Minibinder design against a GyrI-like domain protein

The target is a GyrI-like small molecule binding domain-containing protein: MNMLEMVDAYFQDAGLYDGWTSQLQFWNDTGDGNEQFIVLQSNGGTQVMDELGGDFYFSLYVVGKHGQYNVADVDAKALEIIEYIKTHPIDSCVNYIQLQAPLGRPMLTEEKRPVHELLLRVVK

The starting binder has 64 residues: MEFIIKAMEDEGYRLYDSDKIEDDDDPDITIYSLYFLKQEGDDEIYLHIYIYNSGEILVLEAVV

Predicted complex (target, then binder):
């Protein structure tokens, strides 16, 4: 299981994807304005020799339903995720996971979906 | 709005951002959002306040 799949399992096993459509690497907007997404994207990492551990970086995008009035739902989900990471920084999938940068404010896509980007550092 | 900001600052929070969120398709939907942060030791406490045009207020909090 590669690091992307391990981090995906970390969030799925926590129940953090419940009620959201999870996707890997890129957001595929189906055009359904009532669908909401969590997208996990790999952002590189430090390569280690001989299959030792390393640092791996990810973006987790919390993408709301169409309409800026959904901004609080997206923000609530992002806050739930970062609090979970703080309280569960180690498990069977990861040696360490942390929020890499402070949480900003939600943004809007051109289609008026609220979005949060969470920047993650994961150690294997 | 100033009252809320003053109250939160008295509790040790700093306002790091704010927004006015409007719906172009529904002008009755207006949301004011306030983003507060407080440092307590090694912990950061996020407190976000959403104020709706209806007068409803929603408060979200997380400890990181």
């Amino acid at each position: 299981m590669n690091m992307l799949e391990m981090v995906d399992a970390y969030f799925q096993d926590a129940g953090l994807y419940d009620g959201w459509t999870s996707q890997l690497q890129f957001w595929n907007d189906t055009g359904d304005g009532n669908e909401q997404f969590i997208v996990l994207q790999s952002n590189g990492g430090t390569q280690v020799m001989d299959e030792l551990g390393g640092d791996f970086y990810f973006s987790l995008y919390v993408v709301g339903k169409h309409g800026q009035y959904n901004v609080a739902d997206v923000d609530a989900k992002a806050l739930e995720i970062i609090e979970y990471i703080k309280t569960h920084p180690i498990d069977s999938c990861v040696n360490y996971i942390q929020l890499q940068a402070p949480l900003g404010r939600p943004m809007l896509t051109e289609e008026k979906r609220p979005v949060h980007e969470l920047l993650l550092r994961v150690v294997k | 709005m100033e009252f809320i900001i003053k109250a939160m600052e008295d509790e040790g929070y700093r306002l790091y951002d704010s927004d006015k969120i409007e719906d172009d398709d529904d002008p009755d939907i207006t949301i004011y959002s306030l983003y507060f942060l407080k440092q307590e030791g090694d912990d950061e406490i996020y407190l976000h306040i959403y104020i709706y045009n209806s007068g409803e207020i929603l408060v979200l909090e997380a400890v990181v």

The binder lays its strands against a helical stretch of the target, from Gln68 to Lys86, and a loop from Pro102 to Arg105. All structures and binding effects here are computed, and none is measured experimentally. Each candidate makes two mutations in the parent sequence, the best binder so far.

What happens with aspartate 19 to glutamate and tyrosine 35 to glutamine? In strand 1, Asp19 forms a salt bridge with target Arg105; in strand 2, Tyr35 rests on target Arg105 and Pro106.

Prediction: The candidate is far less likely to bind, by the model, and is dropped. It has no reliable bound position, so contacts cannot explain why.

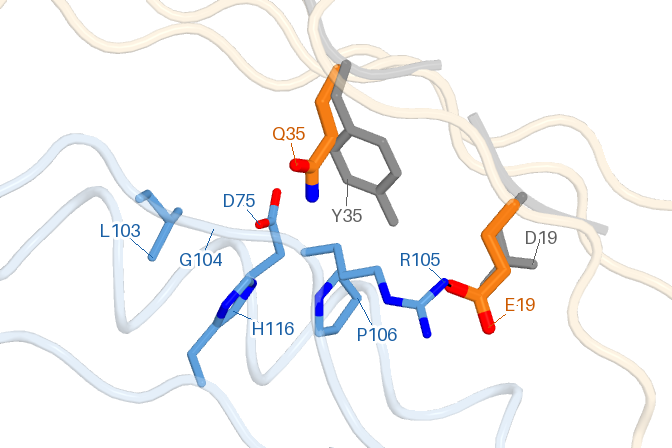
Aspartate 19 to glutamate and tyrosine 35 to glutamine near target Arg105 and Pro106, with old side chains gray, new ones orange and the target blue. Dashes in these pictures mark polar contacts in a single prediction; a bond that most other predictions lack is treated as absent in the text.

What about serine 33 to alanine with leucine 60 to asparagine? Ser33, in strand 2, makes no lasting contact, while Leu60, in strand 4, lies against target Asp75, Ala76 and Leu79.

Prediction: Predicted affinity falls, and the parent sequence stays. Asn60 hydrogen-bonds to target Asp75 and the Ala72 backbone but leaves Leu79. Those bonds may not repay the cost of burying a polar amide.

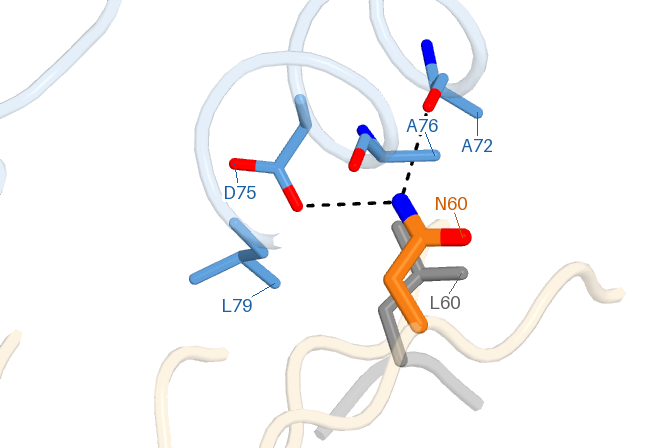
Leucine 60 to asparagine, beside target Ala72, Asp75, Ala76 and Leu79.

How do tyrosine 46 to valine and leucine 60 to tyrosine fare? Leu60 sits on the target helix; Tyr46, in strand 3, touches target Leu79, Ile82 and Leu103 and hydrogen-bonds to the Leu103 backbone.

Prediction: This is a poorer predicted binder. Val46 only grazes target Leu79 and loses the hydrogen bond, while Tyr60 settles on target Ala72 and Ala76. Both changes probably leave Leu79 less well covered.

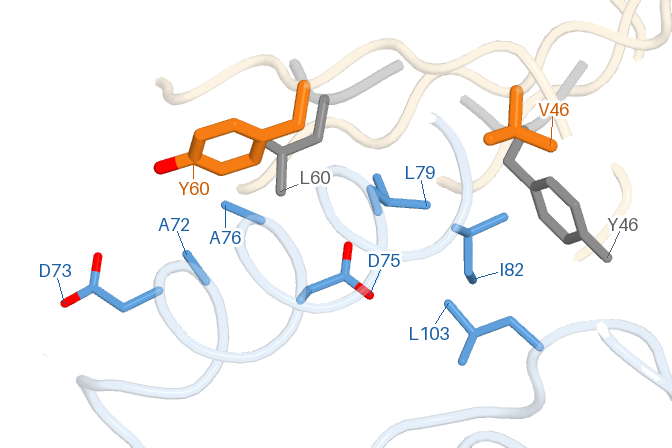
Tyrosine 46 to valine and leucine 60 to tyrosine, with target Ala72, Ala76, Leu79 and Leu103.

What follows from aspartate 23 to alanine and leucine 60 to phenylalanine? Loop residue Asp23 brushes target Gln68 and Tyr69, and Leu60 spans target Asp75, Ala76 and Leu79.

Prediction: The modelled interface deteriorates. Like tyrosine, Phe60 meets target Ala72 and Ala76 but gives up Asp75 and Leu79, suggesting that shape matters here as well as hydrophobicity.

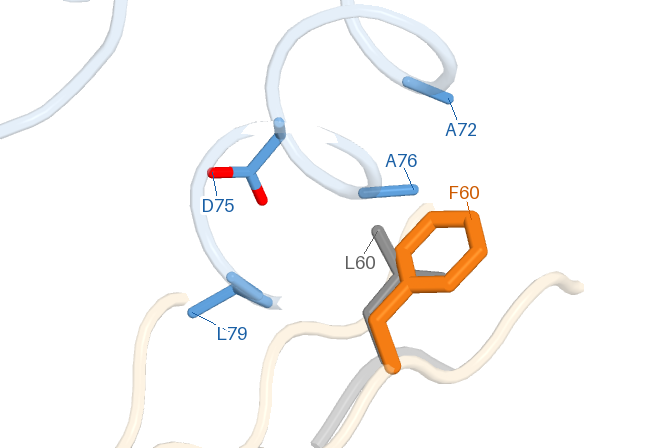
Leucine 60 to phenylalanine, near target Ala72, Asp75, Ala76 and Leu79.

What if the mutations are tyrosine 52 to isoleucine and leucine 60 to alanine? Tyr52, in strand 3, just reaches target Ala72, on the helix that binder Leu60 contacts.

Prediction: Predicted affinity decreases sharply, and the binder cannot be placed with confidence. Alanine may be too short to replace leucine's packing, though neither mutation is tested alone.

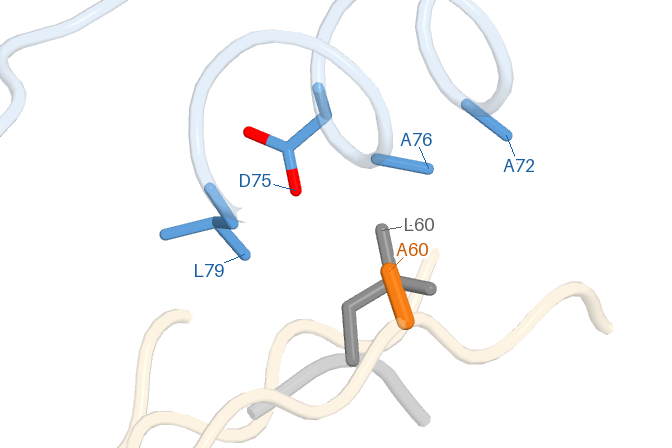
Leucine 60 to alanine, opposite target Asp75, Ala76 and Leu79.

How does serine 33 to alanine combine with valine 64 to alanine? Ser33 has no regular partner, and Val64, ending strand 4, touches target Ile82.

Prediction: Predicted affinity rises, and both mutations enter the parent sequence. Ala33 remains out of steady contact, Ala64 only skims target Ile82 and Lys86, and binder Tyr46 loses its contact with Ile82. These contacts do not explain the gain.

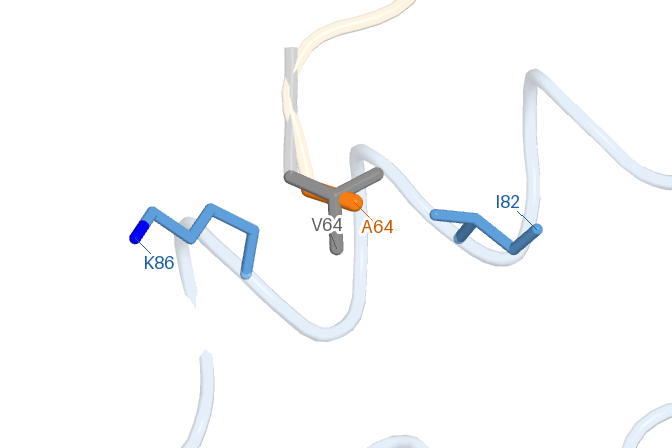
Valine 64 to alanine, near target Ile82 and Lys86.

What comes of histidine 48 to phenylalanine and leucine 60 to glutamate? His48, in strand 3, hydrogen-bonds to target Asp75, and both old residues press against Asp75 and Leu79.

Prediction: The result is a much poorer predicted binder, with no dependable bound structure. Plausibly, target Asp75 suffers from losing a hydrogen-bond donor and gaining a negatively charged neighbor.

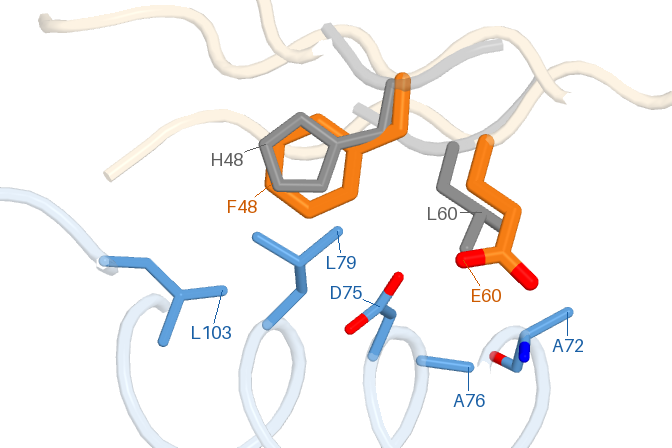
Histidine 48 to phenylalanine and leucine 60 to glutamate, around target Asp75 and Leu79.

And leucine 60 to phenylalanine with alanine 64 to leucine? Leu60 covers target Asp75, Ala76 and Leu79; Ala64 lightly meets target Ile82 and Lys86.

Prediction: Predicted affinity falls steeply. Leu64 reaches target Ile82 and the binder's Ser18 backbone bonds to target Arg105, but Phe60 again leaves target Asp75 and Leu79, which probably contributes to the loss.

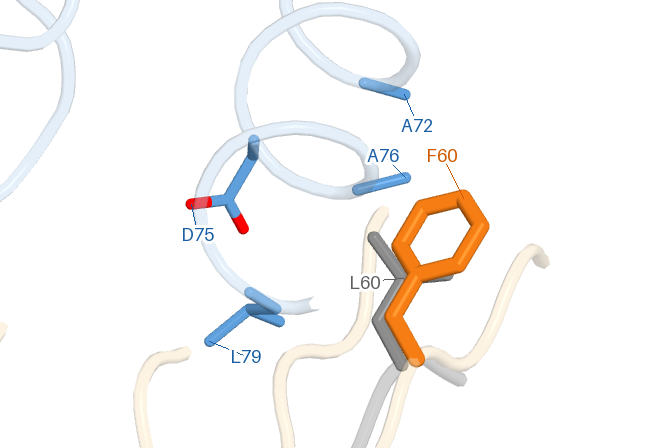
Leucine 60 to phenylalanine, facing target Ala72, Asp75, Ala76 and Leu79.

What is the effect of tyrosine 46 to tryptophan and leucine 60 to tyrosine? Both old residues touch target Leu79, and Tyr46 also contacts and hydrogen-bonds to target Leu103.

Prediction: Binding is less likely, by the model. Trp46 spreads across target Ile82, Leu99, Pro102 and Leu103 without the backbone hydrogen bond, and neither new ring holds Leu79. The broader contact apparently fails to compensate.

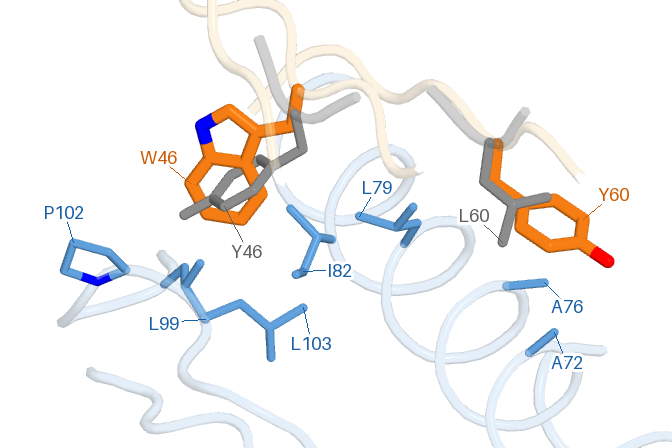
Tyrosine 46 to tryptophan and leucine 60 to tyrosine, among target Ala76, Leu79, Ile82, Leu99 and Leu103.

Where do tyrosine 50 to isoleucine and leucine 60 to phenylalanine lead? Tyr50, in strand 3, lies on target Val71, Ala72 and Asp75 and hydrogen-bonds to that aspartate, which binder Leu60 also touches.

Prediction: The modelled interface deteriorates badly. Ile50 scarcely reaches the helix, and Phe60 shifts as before. New hydrogen bonds from binder Tyr16 and Asp17 to the target loop seem insufficient to offset the losses around target Asp75.

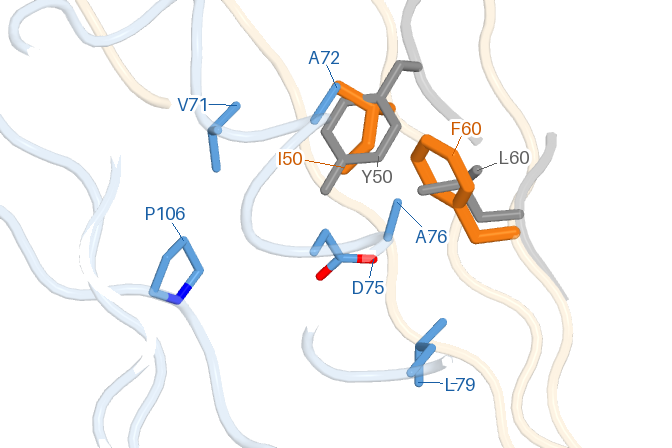
Tyrosine 50 to isoleucine and leucine 60 to phenylalanine, along target Val71, Ala72, Asp75 and Leu79.

How about aspartate 17 to glutamine and tyrosine 46 to tryptophan? Asp17, in strand 1, forms a salt bridge with target Arg105; Tyr46 links target Leu79 and Leu103.

Prediction: Predicted affinity decreases. Gln17 still touches target Arg105 but has no charge to pair with it. Trp46 packs widely, this time keeping target Leu79, yet lacks the hydrogen bond to Leu103, which binder Tyr16 now makes. Either mutation could be responsible.

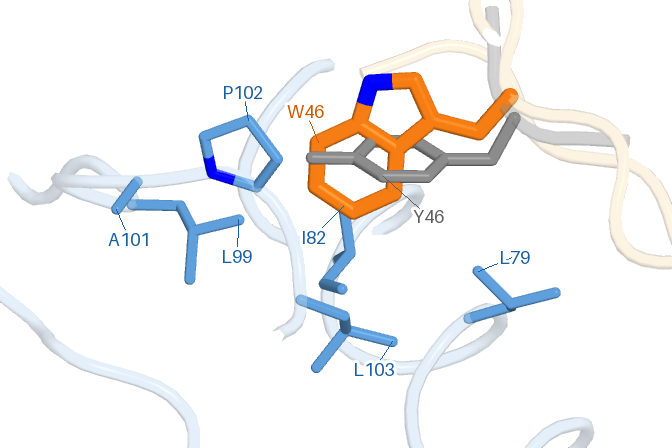
Tyrosine 46 to tryptophan, with target Leu79, Ile82, Leu99, Pro102 and Leu103.

What do aspartate 19 to phenylalanine and aspartate 26 to histidine do? Asp19 pairs with the charge of target Arg105, while loop residue Asp26 has no stable contact.

Prediction: This is a better predicted binder, and it becomes the parent sequence. Phe19 lies against target Arg105 and Pro106, His26 meets target Tyr69, and binder Tyr16 gains a hydrogen bond to the target's Leu103 backbone. Rings pack well against arginine, proline and tyrosine, so either mutation may help, especially as binder Asp17 keeps its salt bridge.

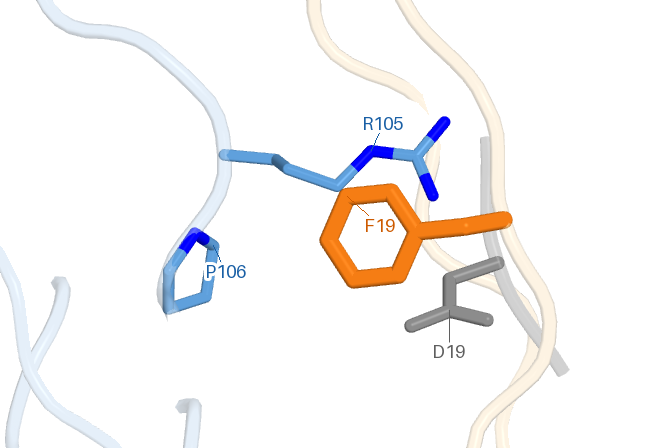
Aspartate 19 to phenylalanine, beside target Arg105 and Pro106.

What results from methionine 1 to asparagine and tyrosine 35 to phenylalanine? Met1, at the binder's tip, has no consistent partner; Tyr35 touches target Arg105 and Pro106.

Prediction: Predicted affinity is about unchanged, and the parent sequence is retained. Phe35 keeps target Pro106 but not Arg105, and binder Tyr16 and Tyr50 lose their links to target Leu103 and Val71, respectively. The hydroxyl at position 35 appears dispensable.

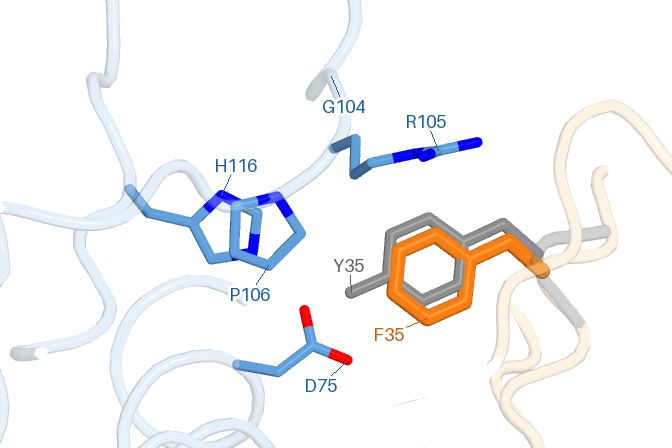
Tyrosine 35 to phenylalanine, near target Asp75, Arg105, Pro106 and His116.

How does the binder respond to isoleucine 21 to asparagine and tyrosine 50 to leucine? Ile21, in strand 1, contacts target Gln68 and Val71; Tyr50 covers the helix and hydrogen-bonds to target Asp75.

Prediction: It is much less likely to bind, by the model. Asn21 keeps both partners and adds a hydrogen bond to the target's Gln68 backbone, but Leu50 holds only target Ala72. Losing Tyr50 is the likelier cause, even though binder Tyr35 now bonds to target Asp75.

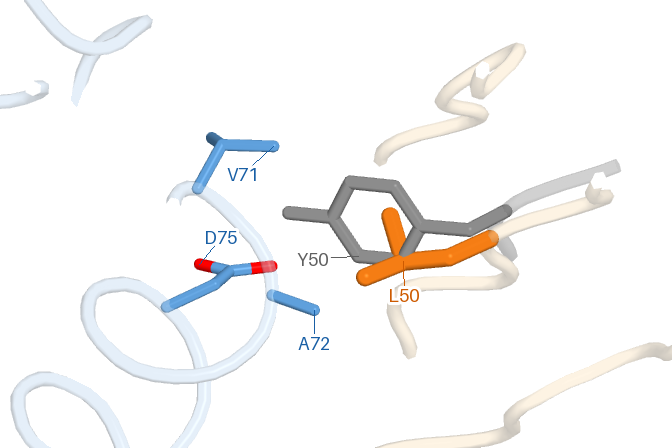
Tyrosine 50 to leucine, opposite target Val71, Ala72 and Asp75.

What of aspartate 17 to arginine and aspartate 43 to asparagine? Asp17 forms a salt bridge with target Arg105, and Asp43, in strand 3, forms one with target Lys86.

Prediction: Predicted affinity falls. Both bridges disappear, and binder Tyr35 trades target Arg105 for Asp75 and His116. These basic target residues probably prefer acidic partners, and Arg17 may repel Arg105.

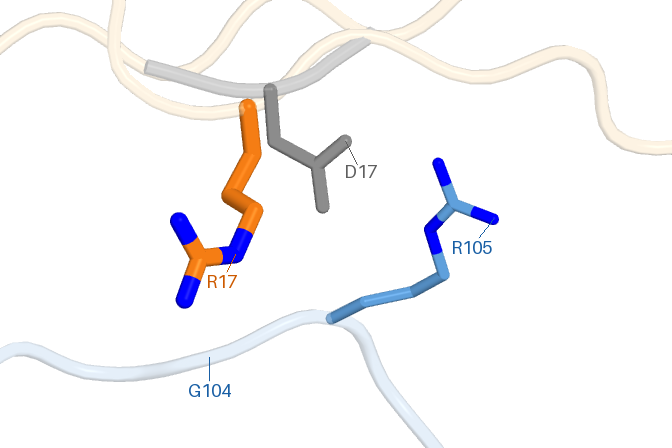
Aspartate 17 to arginine, next to target Gly104 and Arg105.

What happens with isoleucine 31 to valine and alanine 62 to tyrosine? Ile31, in strand 2, touches target Tyr69; Ala62, in strand 4, touches target Leu79.

Prediction: The candidate is a far poorer predicted binder. Val31 switches to target Gln68 and Tyr62 adds target Ile82, while binder Tyr16 and Glu22 lose their hydrogen bonds to the target. Such scattered changes suggest that the binder shifts, perhaps to accommodate the larger ring.

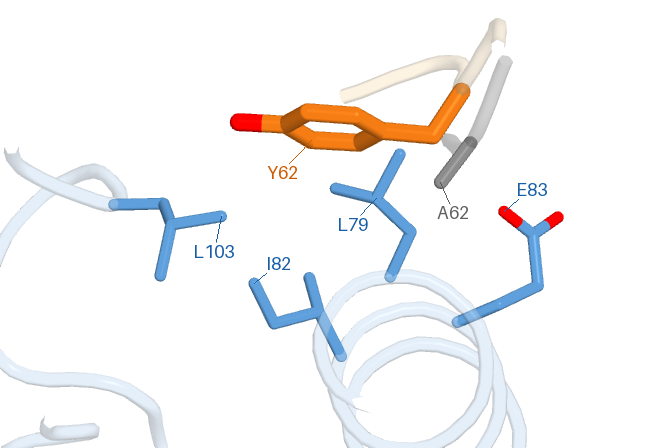
Alanine 62 to tyrosine, with target Leu79, Ile82, Glu83 and Leu103.

How do aspartate 42 to asparagine and glutamate 61 to lysine fare? Loop residue Asp42 grazes target Lys86, and Glu61, in strand 4, grazes target Glu83.

Prediction: Predicted affinity stays roughly level, and neither mutation is kept. Both new side chains remain at the fringe, probably too loosely engaged for their charge to matter.

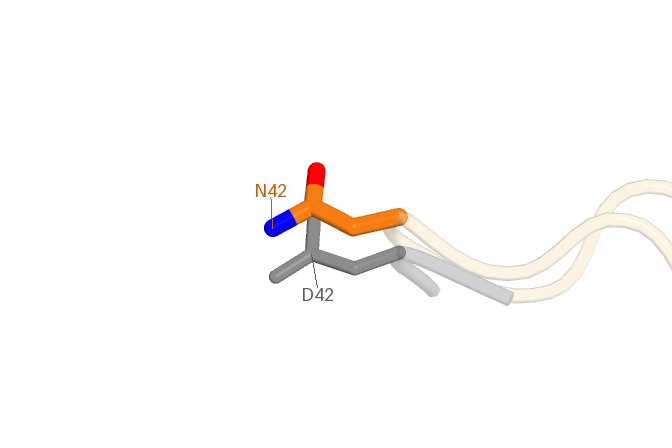
Aspartate 42 to asparagine, with no target residue near enough to draw.

The best design overall carries aspartate 19 to phenylalanine, aspartate 26 to histidine, serine 33 to alanine and valine 64 to alanine. It is a far better predicted binder than the start, and its interface is modelled with confidence.

Its sequence is: MEFIIKAMEDEGYRLYDSFKIEDDDHPDITIYALYFLKQEGDDEIYLHIYIYNSGEILVLEAVA

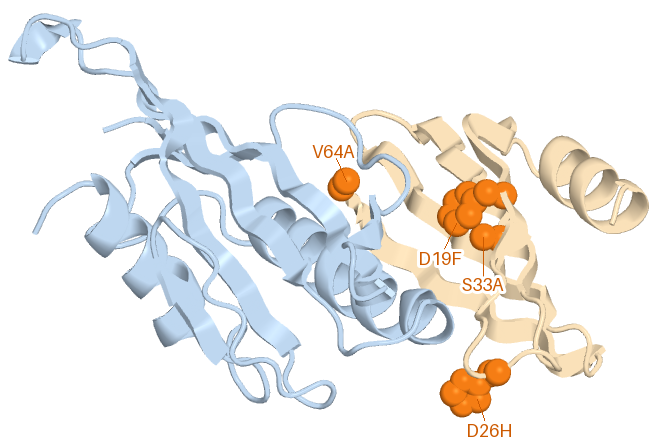
The final complex, with the target pale blue, the binder pale orange and side chains that differ from the start as orange spheres.

Along the target helix, the predictions favor binder Leu60 against target Ala76 and Leu79, with binder His48 and Tyr50 hydrogen-bonding to target Asp75. They favor tyrosine at binder position 46, which both packs against target Leu103 and bonds to its backbone, and possibly a small residue at 62. Around target Arg105 and Pro106, they favor aromatic rings at binder positions 19 and 35 beside an acid at 17. Another acid at 43 faces target Lys86, and a ring at 26 may help at target Tyr69.

The predictions disfavor aromatic, polar or very small replacements at binder position 60, aliphatic ones at 50, valine or tryptophan at 46, and removal of the acids at 17 and 43. Because the mutations come in pairs, each of these preferences remains an inference.